# Nanobody mutations at a sheet face of a CBM6 domain-containing protein

The nanobody covers a β-sheet face and the nearby N-terminus of its target, a CBM6 domain-containing protein from Streptosporangiales. This surface mixes exposed aromatic and aliphatic side chains with threonines and accessible backbone. All structures and binding effects described here are computed, not measured.

Target sequence: MGAVPVVGEATAAPEGYVFAYQGSPTWVLVTMTAARRPDAYEVDLTTRDGRKVKLGNMTVQDGRGTWGATIPVAVHDILVLRFHTPGRDLLARFS

Starting nanobody: EVQLVESGGGLVQPGGSLRLSCAASGYTSGIFFMGWYRQAPGKGREFVAAIMWNGATFYADSVKGRFTISRDNSKNTVYLQMNSLRAEDTAVYYCAAILGRNFSEQYWGQGTQVTVSS

Structure prediction before any mutation:
């Protein structure tokens, strides 16, 4: 399995990675390695059929941090995770 | 106190191999995620490879097929076998671990230098 890069929507600059594991439950792990400010994110997931699922809030310190959530969808159904901050969004697109 | 100690770095010719080790100590809960990142001069840290508590593995596309991550649960040690090394693999390699019960307990090693040069 590969890592899905987390990039700035406007910049395409990599800031971290998402790891997803299909299991009981299915989960995602987010590891930020070069996050720019702000340090706080609201995280959601959009499924391939367009449904949006709120996953919670992530914070980082000094551009780094980890965060995870169990999710109510299969890994195959994930289209994108979006990380919302004031003024910009980050995204991780699953292929 | 939780400590991660990397070893196995060094100077190697292109096409050569190295095996990195990361030994974890000072913890009482299980290791959820353990893996490797690398940082070349002037660049950000990039993901290399990781292994989960259940044996699932993840690889960056740039190393898939050349690097293999493995774990010795009896020693709480993770290994990175690096084959077919290239100049672009030159970096400081950092071990990272996420422990136990909440994904917010992340630890980093101090790094080990890998240099691929003729």
């Amino acid at each position: 399995m590969g890592a899905v890069p987390v990039v700035g929507e406007a910049t395409a600059a990599p800031e971290g990675y998402v790891f997803a594991y299909q299991g009981s439950p299915t989960w995602v792990l987010v590891t930020m390695t070069a996050a720019r400010r702000p340090d706080a994110y609201e995280v959601d997931l959009t499924t391939r059929d367009g449904r949006k699922v709120k996953l919670g809030n992530m914070t980082v310190q000094d551009g780094r941090g980890t965060w995870g959530a169990t999710i109510p969808v299969a890994v195959h159904d994930i289209l994108v995770l979006r990380f919302h901050t004031p003024g910009r969004d980050l995204l991780a697109r699953f292929s | 106190e939780v400590q991660l100690v990397e070893s196995g770095g060094g100077l190697v010719q292109p096409g050569g191999s190295l095996r990195l080790s990361c030994a974890a100590s000072g913890y009482t809960s299980g290791i959820f995620f353990m893996g490797w990142y690398r940082q070349a001069p002037g660049k950000g840290r990039e993901f290399v490879a990781a292994i989960m508590w259940n044996g699932a593995t993840f690889y960056a596309d740039s190393v898939k097929g050349r690097f293999t991550i493995s774990r010795d649960n009896s020693k709480n040690t993770v290994y990175l076998q690096m084959n077919s090394l290239r100049a672009e693999d030159t970096a400081v390699y950092y071990c990272a671990a996420i422990l136990g019960r909440n994904f917010s307990e992340q630890y980093w090693g101090q790094g080990t230098q890998v240099t691929v040069s003729s």

Numbering is sequential along each chain and follows no antibody scheme. Mutations are always in the binder, and each mutant is compared with the parent sequence, the best design at that point.

## Phenylalanine 33 to tyrosine

For the phenylalanine 33 to tyrosine mutant, the interface is predicted to bind worse. Either ring at this CDR1 position packs against target Phe19 and Leu29. Elsewhere, binder Met52 and Gln106 gain contacts, but Phe47 and Phe103 lose backbone hydrogen bonds to target Tyr17 and Thr66, respectively. The added hydroxyl may sit poorly among nonpolar neighbours.

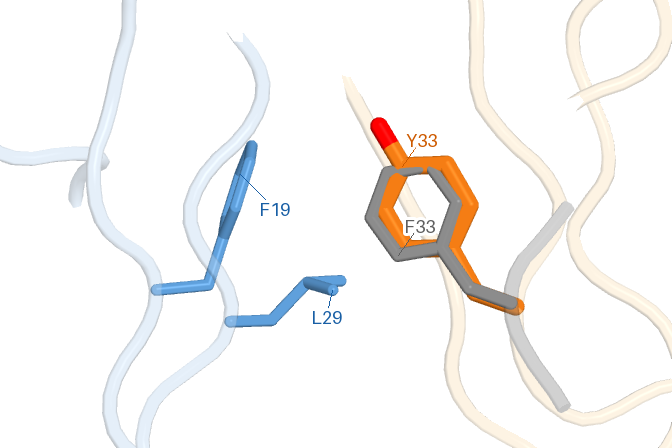
Phenylalanine 33 to tyrosine beside target Phe19 and Leu29, with the old side chain gray, the new one orange and target residues blue. Dashes in these pictures mark polar contacts in a single prediction; only those that persist from model to model count as bonds in the text.

## Asparagine 54 to tyrosine

Carrying asparagine 54 to tyrosine, the nanobody is probably a weaker binder than the parent. In CDR2, Asn54 both packs against and hydrogen-bonds to target Tyr21. Tyrosine keeps only the packing, and binder Ala56 loses its hold on Tyr21, suggesting that the loop accommodates a large ring poorly here.

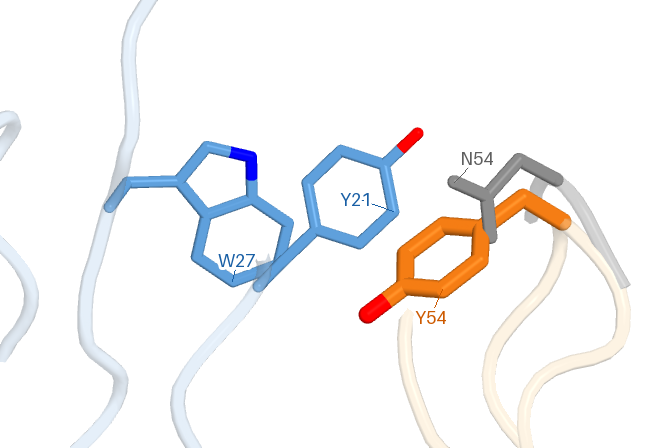
Asparagine 54 to tyrosine, with target Tyr21 and Trp27.

## Tryptophan 53 to tyrosine

In the model, tryptophan 53 to tyrosine makes the binder less sticky toward the target. The CDR2 indole rests against target Trp27, whereas tyrosine only grazes it. The smaller ring probably buries less of this aromatic surface.

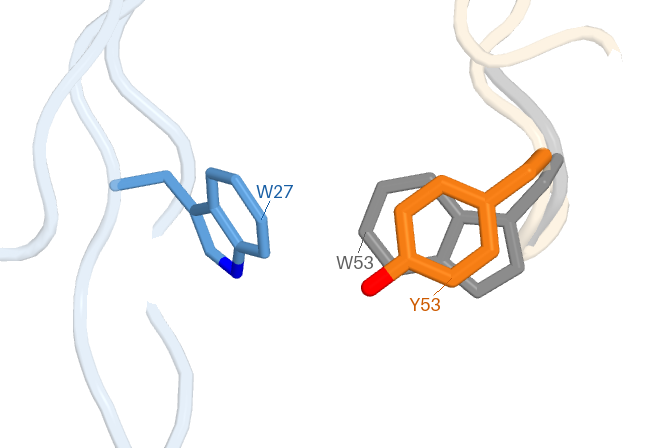
Tryptophan 53 to tyrosine, with target Trp27.

## Threonine 57 to leucine

With threonine 57 to leucine in place, the binder is predicted to outperform the parent. Both residues at this CDR2 position merely brush target Met1. Binder Trp108 gains packing on target Thr33, while binder Phe103 loses it on target Trp67. These contacts offer no clear explanation, so the effect may be indirect. The mutant becomes the parent.

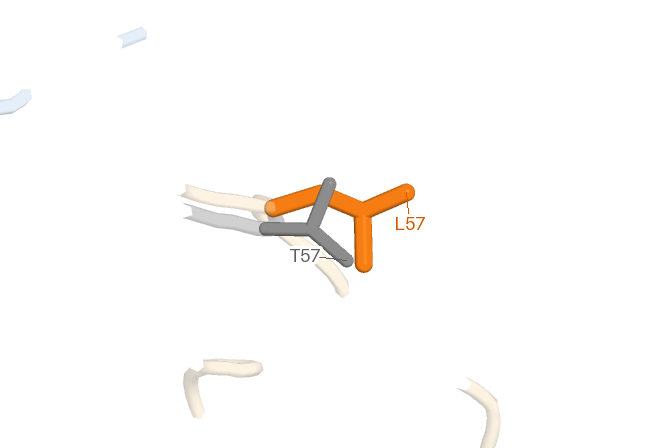
Threonine 57 to leucine, with no target residue close enough to draw.

## Phenylalanine 58 to tryptophan, phenylalanine 103 to tyrosine and glutamine 106 to leucine

Together, these mutations amount to a predicted downgrade in binding. In CDR2, Trp58 keeps the phenylalanine's contacts with target Met1, Phe19 and Ala20 and adds Gly2 and Tyr21. In CDR3, Tyr103 trades target Trp27 for Trp67, and Leu106 packs on target Thr66 as glutamine does. The broader contact does not pay off, and no single mutation can be blamed.

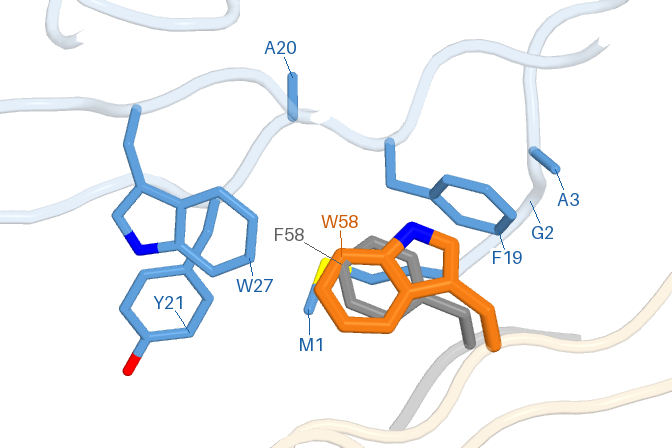
Phenylalanine 58 to tryptophan, with target Met1, Gly2, Ala3, Phe19, Ala20, Tyr21 and Trp27.

## Asparagine 54 to glycine, isoleucine 98 to leucine and serine 104 to threonine

This combination is expected to weaken binding greatly. In the parent, Ile98 of CDR3 packs against target Leu29 and Thr66, while Asn54 and Ser104 only skim target Tyr21 and Thr66, respectively. The mutant has no reliable bound arrangement, so its contacts cannot be assessed.

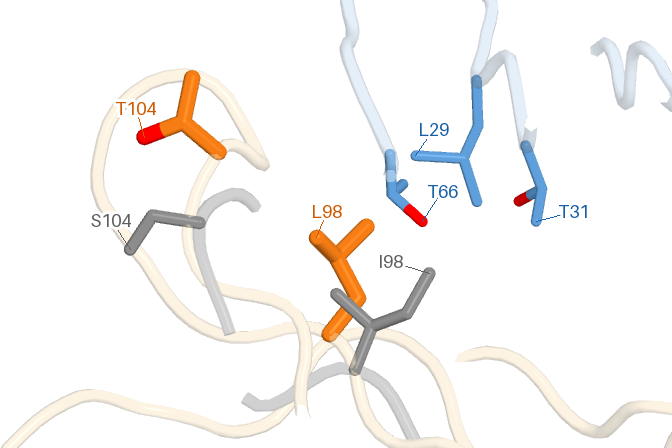
Isoleucine 98 to leucine and serine 104 to threonine, with target Leu29, Thr31 and Thr66.

## Isoleucine 98 to leucine

For the isoleucine 98 to leucine mutant, predicted binding is far worse. The complex again cannot be modelled with confidence, so this mutation alone is enough to account for the preceding result. Leucine has the same size as isoleucine but branches farther from the backbone. The fit against target Leu29 and Thr66, or the shape of CDR3, may depend on that difference.

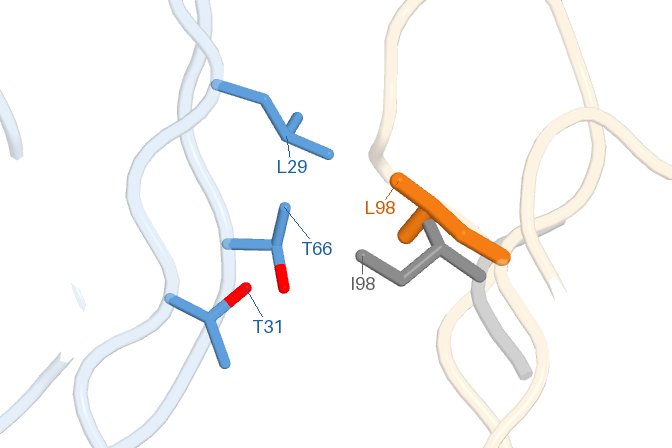
Isoleucine 98 to leucine, with target Leu29, Thr31 and Thr66.

## Glutamate 105 to isoleucine

Carrying glutamate 105 to isoleucine, the nanobody probably binds about as well as the parent. Neither residue at this CDR3 position makes lasting contact with the target, which may be why removing the charge matters little. The parent is retained.

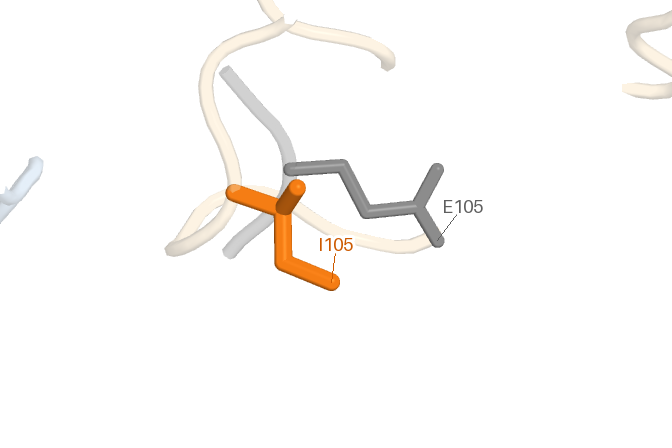
Glutamate 105 to isoleucine, with no target residue close enough to draw.

## Alanine 56 to glycine, phenylalanine 103 to tyrosine and serine 104 to asparagine

In the model, these mutations leave the binder about as sticky as the parent. Gly56 gives up most of the alanine's contact with target Tyr21. Tyr103 keeps the backbone hydrogen bond to target Thr66 and the packing on Gly68, but loses Trp27 and Leu29. Asn104, like serine, stays marginal. The lost packing is either inexpensive or offset, and the parent is retained.

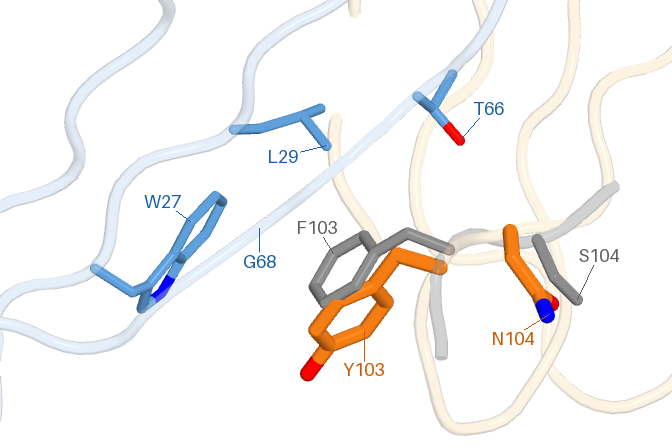
Phenylalanine 103 to tyrosine and serine 104 to asparagine, with target Trp27, Leu29, Thr66 and Gly68.

## Phenylalanine 103 to arginine

With phenylalanine 103 to arginine in place, the binder is predicted to surpass the parent. Arginine gives up the ring's packing on target Trp27, Leu29 and Gly68 and the backbone hydrogen bond to Thr66, which it now only grazes. Binder Ile98 also loses target Leu29.

However, binder Gln106 switches from packing on target Thr66 to hydrogen-bonding with it and with the backbone of Met32 and Gly65. The gain plausibly comes from this polar rearrangement of CDR3. The mutant becomes the parent.

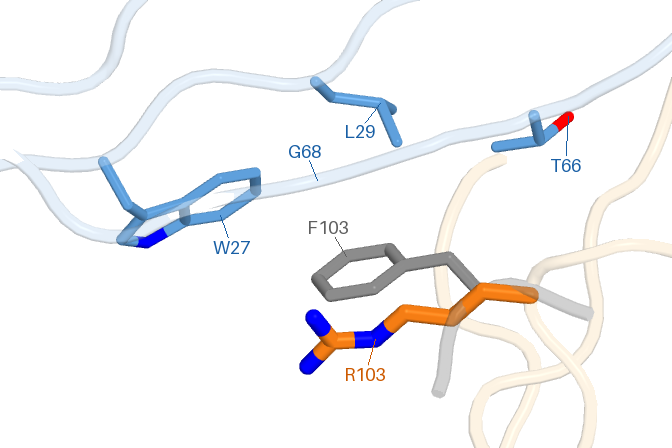
Phenylalanine 103 to arginine, with target Trp27, Leu29, Thr66 and Gly68.

## Phenylalanine 58 to leucine, isoleucine 98 to valine and serine 104 to lysine

This set is a severe downgrade in predicted binding, and no dependable complex emerges. It shrinks both Phe58, which covers target Met1, Phe19 and Ala20, and Ile98, which rests on target Thr66. It also adds a positive charge near target Gly65 and Thr66. Lost packing is a plausible cause, but the effects cannot be separated.

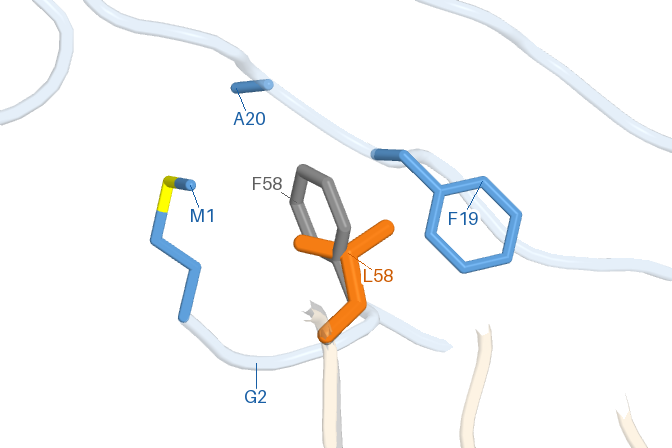
Phenylalanine 58 to leucine, with the mutant laid onto the parent's pose beside target Met1, Gly2, Phe19 and Ala20.

## Phenylalanine 32 to leucine, alanine 56 to phenylalanine and arginine 103 to leucine

These mutations are expected to weaken binding sharply. In CDR1, Leu32 barely reaches target Leu29, against which the phenylalanine packs. Phe56 adds target Met1 to its Tyr21 contact, and Leu103 gains packing on target Leu29 and Thr66. Binder Leu57, however, loses a backbone hydrogen bond to Met1. The new nonpolar contacts apparently fail to compensate, though individual contributions are unknown.

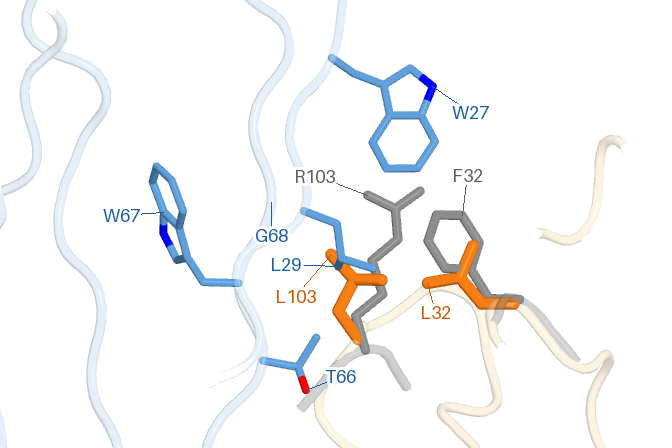
Arginine 103 to leucine and phenylalanine 32 to leucine, with target Trp27, Leu29, Thr66, Trp67 and Gly68.

## Methionine 52 to phenylalanine, glycine 100 to isoleucine and arginine 103 to phenylalanine

For this triple mutant, the interface is predicted to bind better. In CDR2, Met52 packs only on target Phe19, while Phe52 spans Phe19, Trp27 and Leu29, a hydrophobic patch suited to a flat ring. The restored Phe103 packs on target Leu29, Thr66 and Trp67. Position 100 in CDR3 has no persistent target contact before or after.

Binder Tyr37 also gains a hydrogen bond to target Thr31, and binder Phe58 reaches target Gly2. Fuller coverage of the sheet probably helps, but the credit belongs to the set, which is carried forward as the parent.

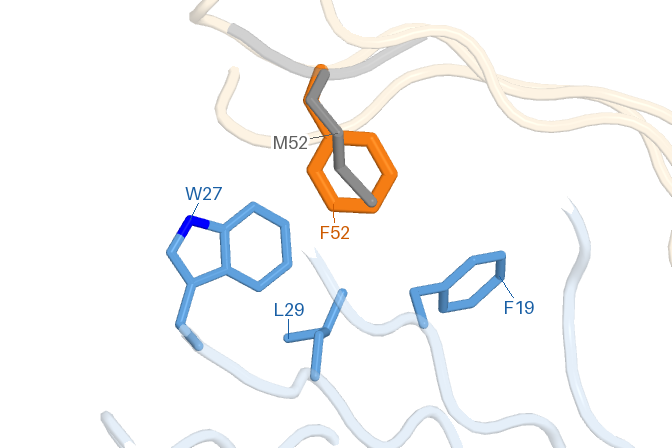
Methionine 52 to phenylalanine, with target Phe19, Trp27 and Leu29.

## Phenylalanine 52 to aspartate, leucine 57 to methionine and tyrosine 59 to valine

Carrying these CDR2 mutations, the nanobody is probably a much weaker binder, and its placement on the target becomes uncertain. Aspartate puts a charge where the ring meets target Phe19, Trp27 and Leu29, which is likely to be costly. Leu57 and Tyr59 both hydrogen-bond backbone to backbone with target Met1, so their replacement could also contribute.

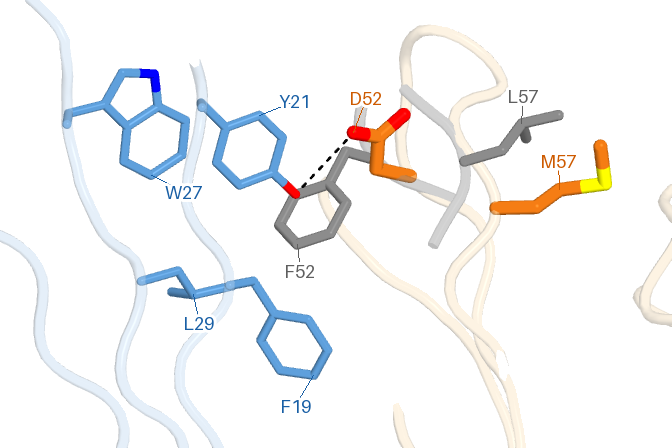
Phenylalanine 52 to aspartate and leucine 57 to methionine, with target Phe19, Tyr21, Trp27 and Leu29.

## Phenylalanine 58 to histidine

In the model, phenylalanine 58 to histidine makes the binder far less sticky. Histidine keeps target Met1 and Phe19 but loses Gly2 and Ala20, and binder Leu57 loses its backbone bond to Met1. Farther away, binder Gln106 exchanges its hydrogen bond with target Thr66 for packing, Phe103 gains a backbone bond to Thr66, and Trp108 leaves target Arg64. The smaller, more polar ring seems a poor match for this nonpolar site.

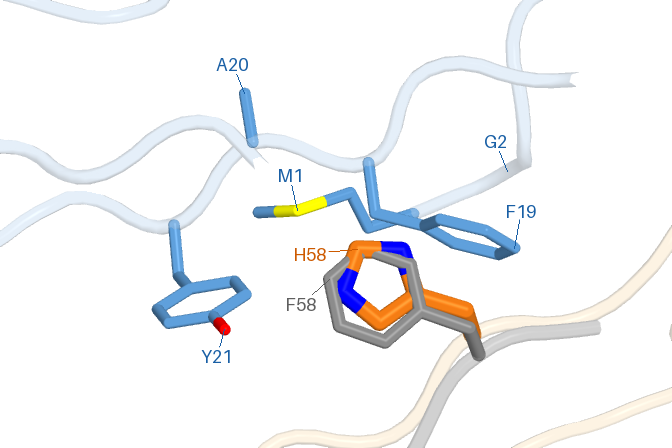
Phenylalanine 58 to histidine, with target Met1, Gly2, Phe19, Ala20 and Tyr21.

## Glutamate 105 to phenylalanine

With glutamate 105 to phenylalanine in place, the binder is predicted to roughly match the parent. Glutamate brushes target Thr66, and phenylalanine finds no stable partner. Binder Ser104 gains a backbone hydrogen bond to Thr66 without evident benefit. The parent is retained.

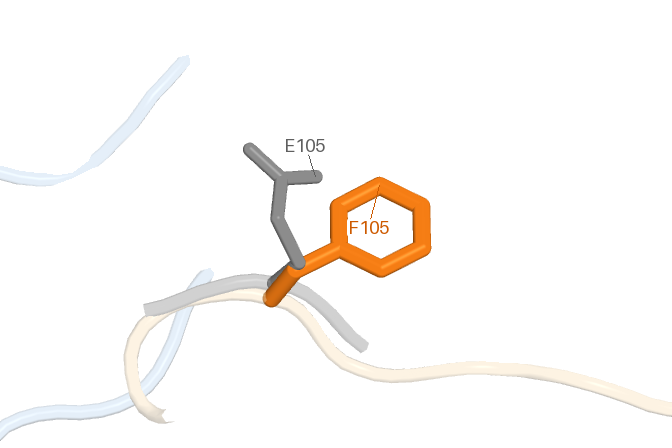
Glutamate 105 to phenylalanine, with no target residue close enough to draw.

## Phenylalanine 103 to tryptophan

Phenylalanine 103 to tryptophan is a large downgrade in predicted binding. The indole keeps target Leu29 but trades Thr66 and Trp67 for Trp27 and Gly68, while binder Trp108 loses target Arg64. Since arginine does well here with little contact, the bulky, rigid ring may do harm by displacing CDR3.

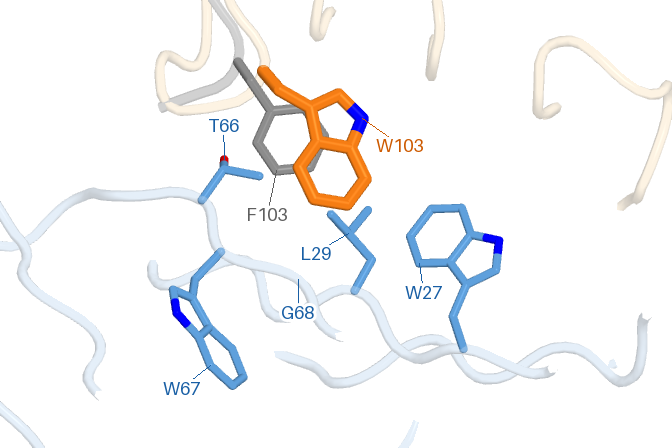
Phenylalanine 103 to tryptophan, with target Trp27, Leu29, Thr66, Trp67 and Gly68.

## Asparagine 54 to tryptophan

Asparagine 54 to tryptophan is expected to weaken binding greatly. In this parent, Asn54 only grazes target Tyr21, whereas tryptophan packs on Tyr21 and Trp27. The added contacts do not explain the loss. As with tyrosine, a large ring may strain the CDR2 loop.

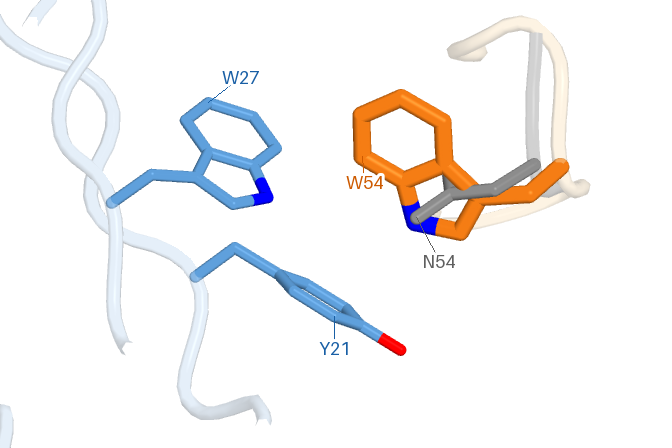
Asparagine 54 to tryptophan, with target Tyr21 and Trp27.

## The final design

The best design differs from the start by methionine 52 to phenylalanine, threonine 57 to leucine and glycine 100 to isoleucine. Its interface is modelled with confidence, and its predicted binding is far better than that of the starting nanobody.

Final nanobody: EVQLVESGGGLVQPGGSLRLSCAASGYTSGIFFMGWYRQAPGKGREFVAAIFWNGALFYADSVKGRFTISRDNSKNTVYLQMNSLRAEDTAVYYCAAILIRNFSEQYWGQGTQVTVSS

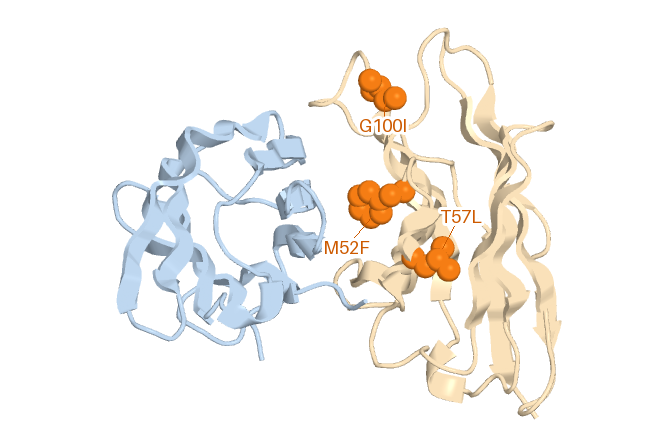
The final complex, with the target pale blue, the binder pale orange and side chains that differ from the start as orange spheres.

## What the target wants from a binder

The predictions favor nonpolar rings over target Phe19, Trp27 and Leu29, supplied by binder Phe32, Phe33, Phe47 and Phe52. They also favor phenylalanine at binder position 58, against the target's N-terminus, and isoleucine at 98, against target Thr66. Leucine is preferred to threonine at 57, and tryptophan to tyrosine at 53. Position 103 accepts phenylalanine or arginine, depending on context.

Hydrogen bonds complete the modelled interface. The backbones of binder Leu57 and Tyr59 pair with target Met1, and binder Tyr37 bonds to target Thr31. The amide-bearing Gln106 engages target Thr66 and the backbone of Met32 and Gly65.

The predictions disfavor added polarity at binder positions 33 and 58, leucine at 98, tryptophan at 103 and large rings at 54. Hydrophobic residues at 105 bring no computed gain, and additional contacts alone are no assurance of a better design.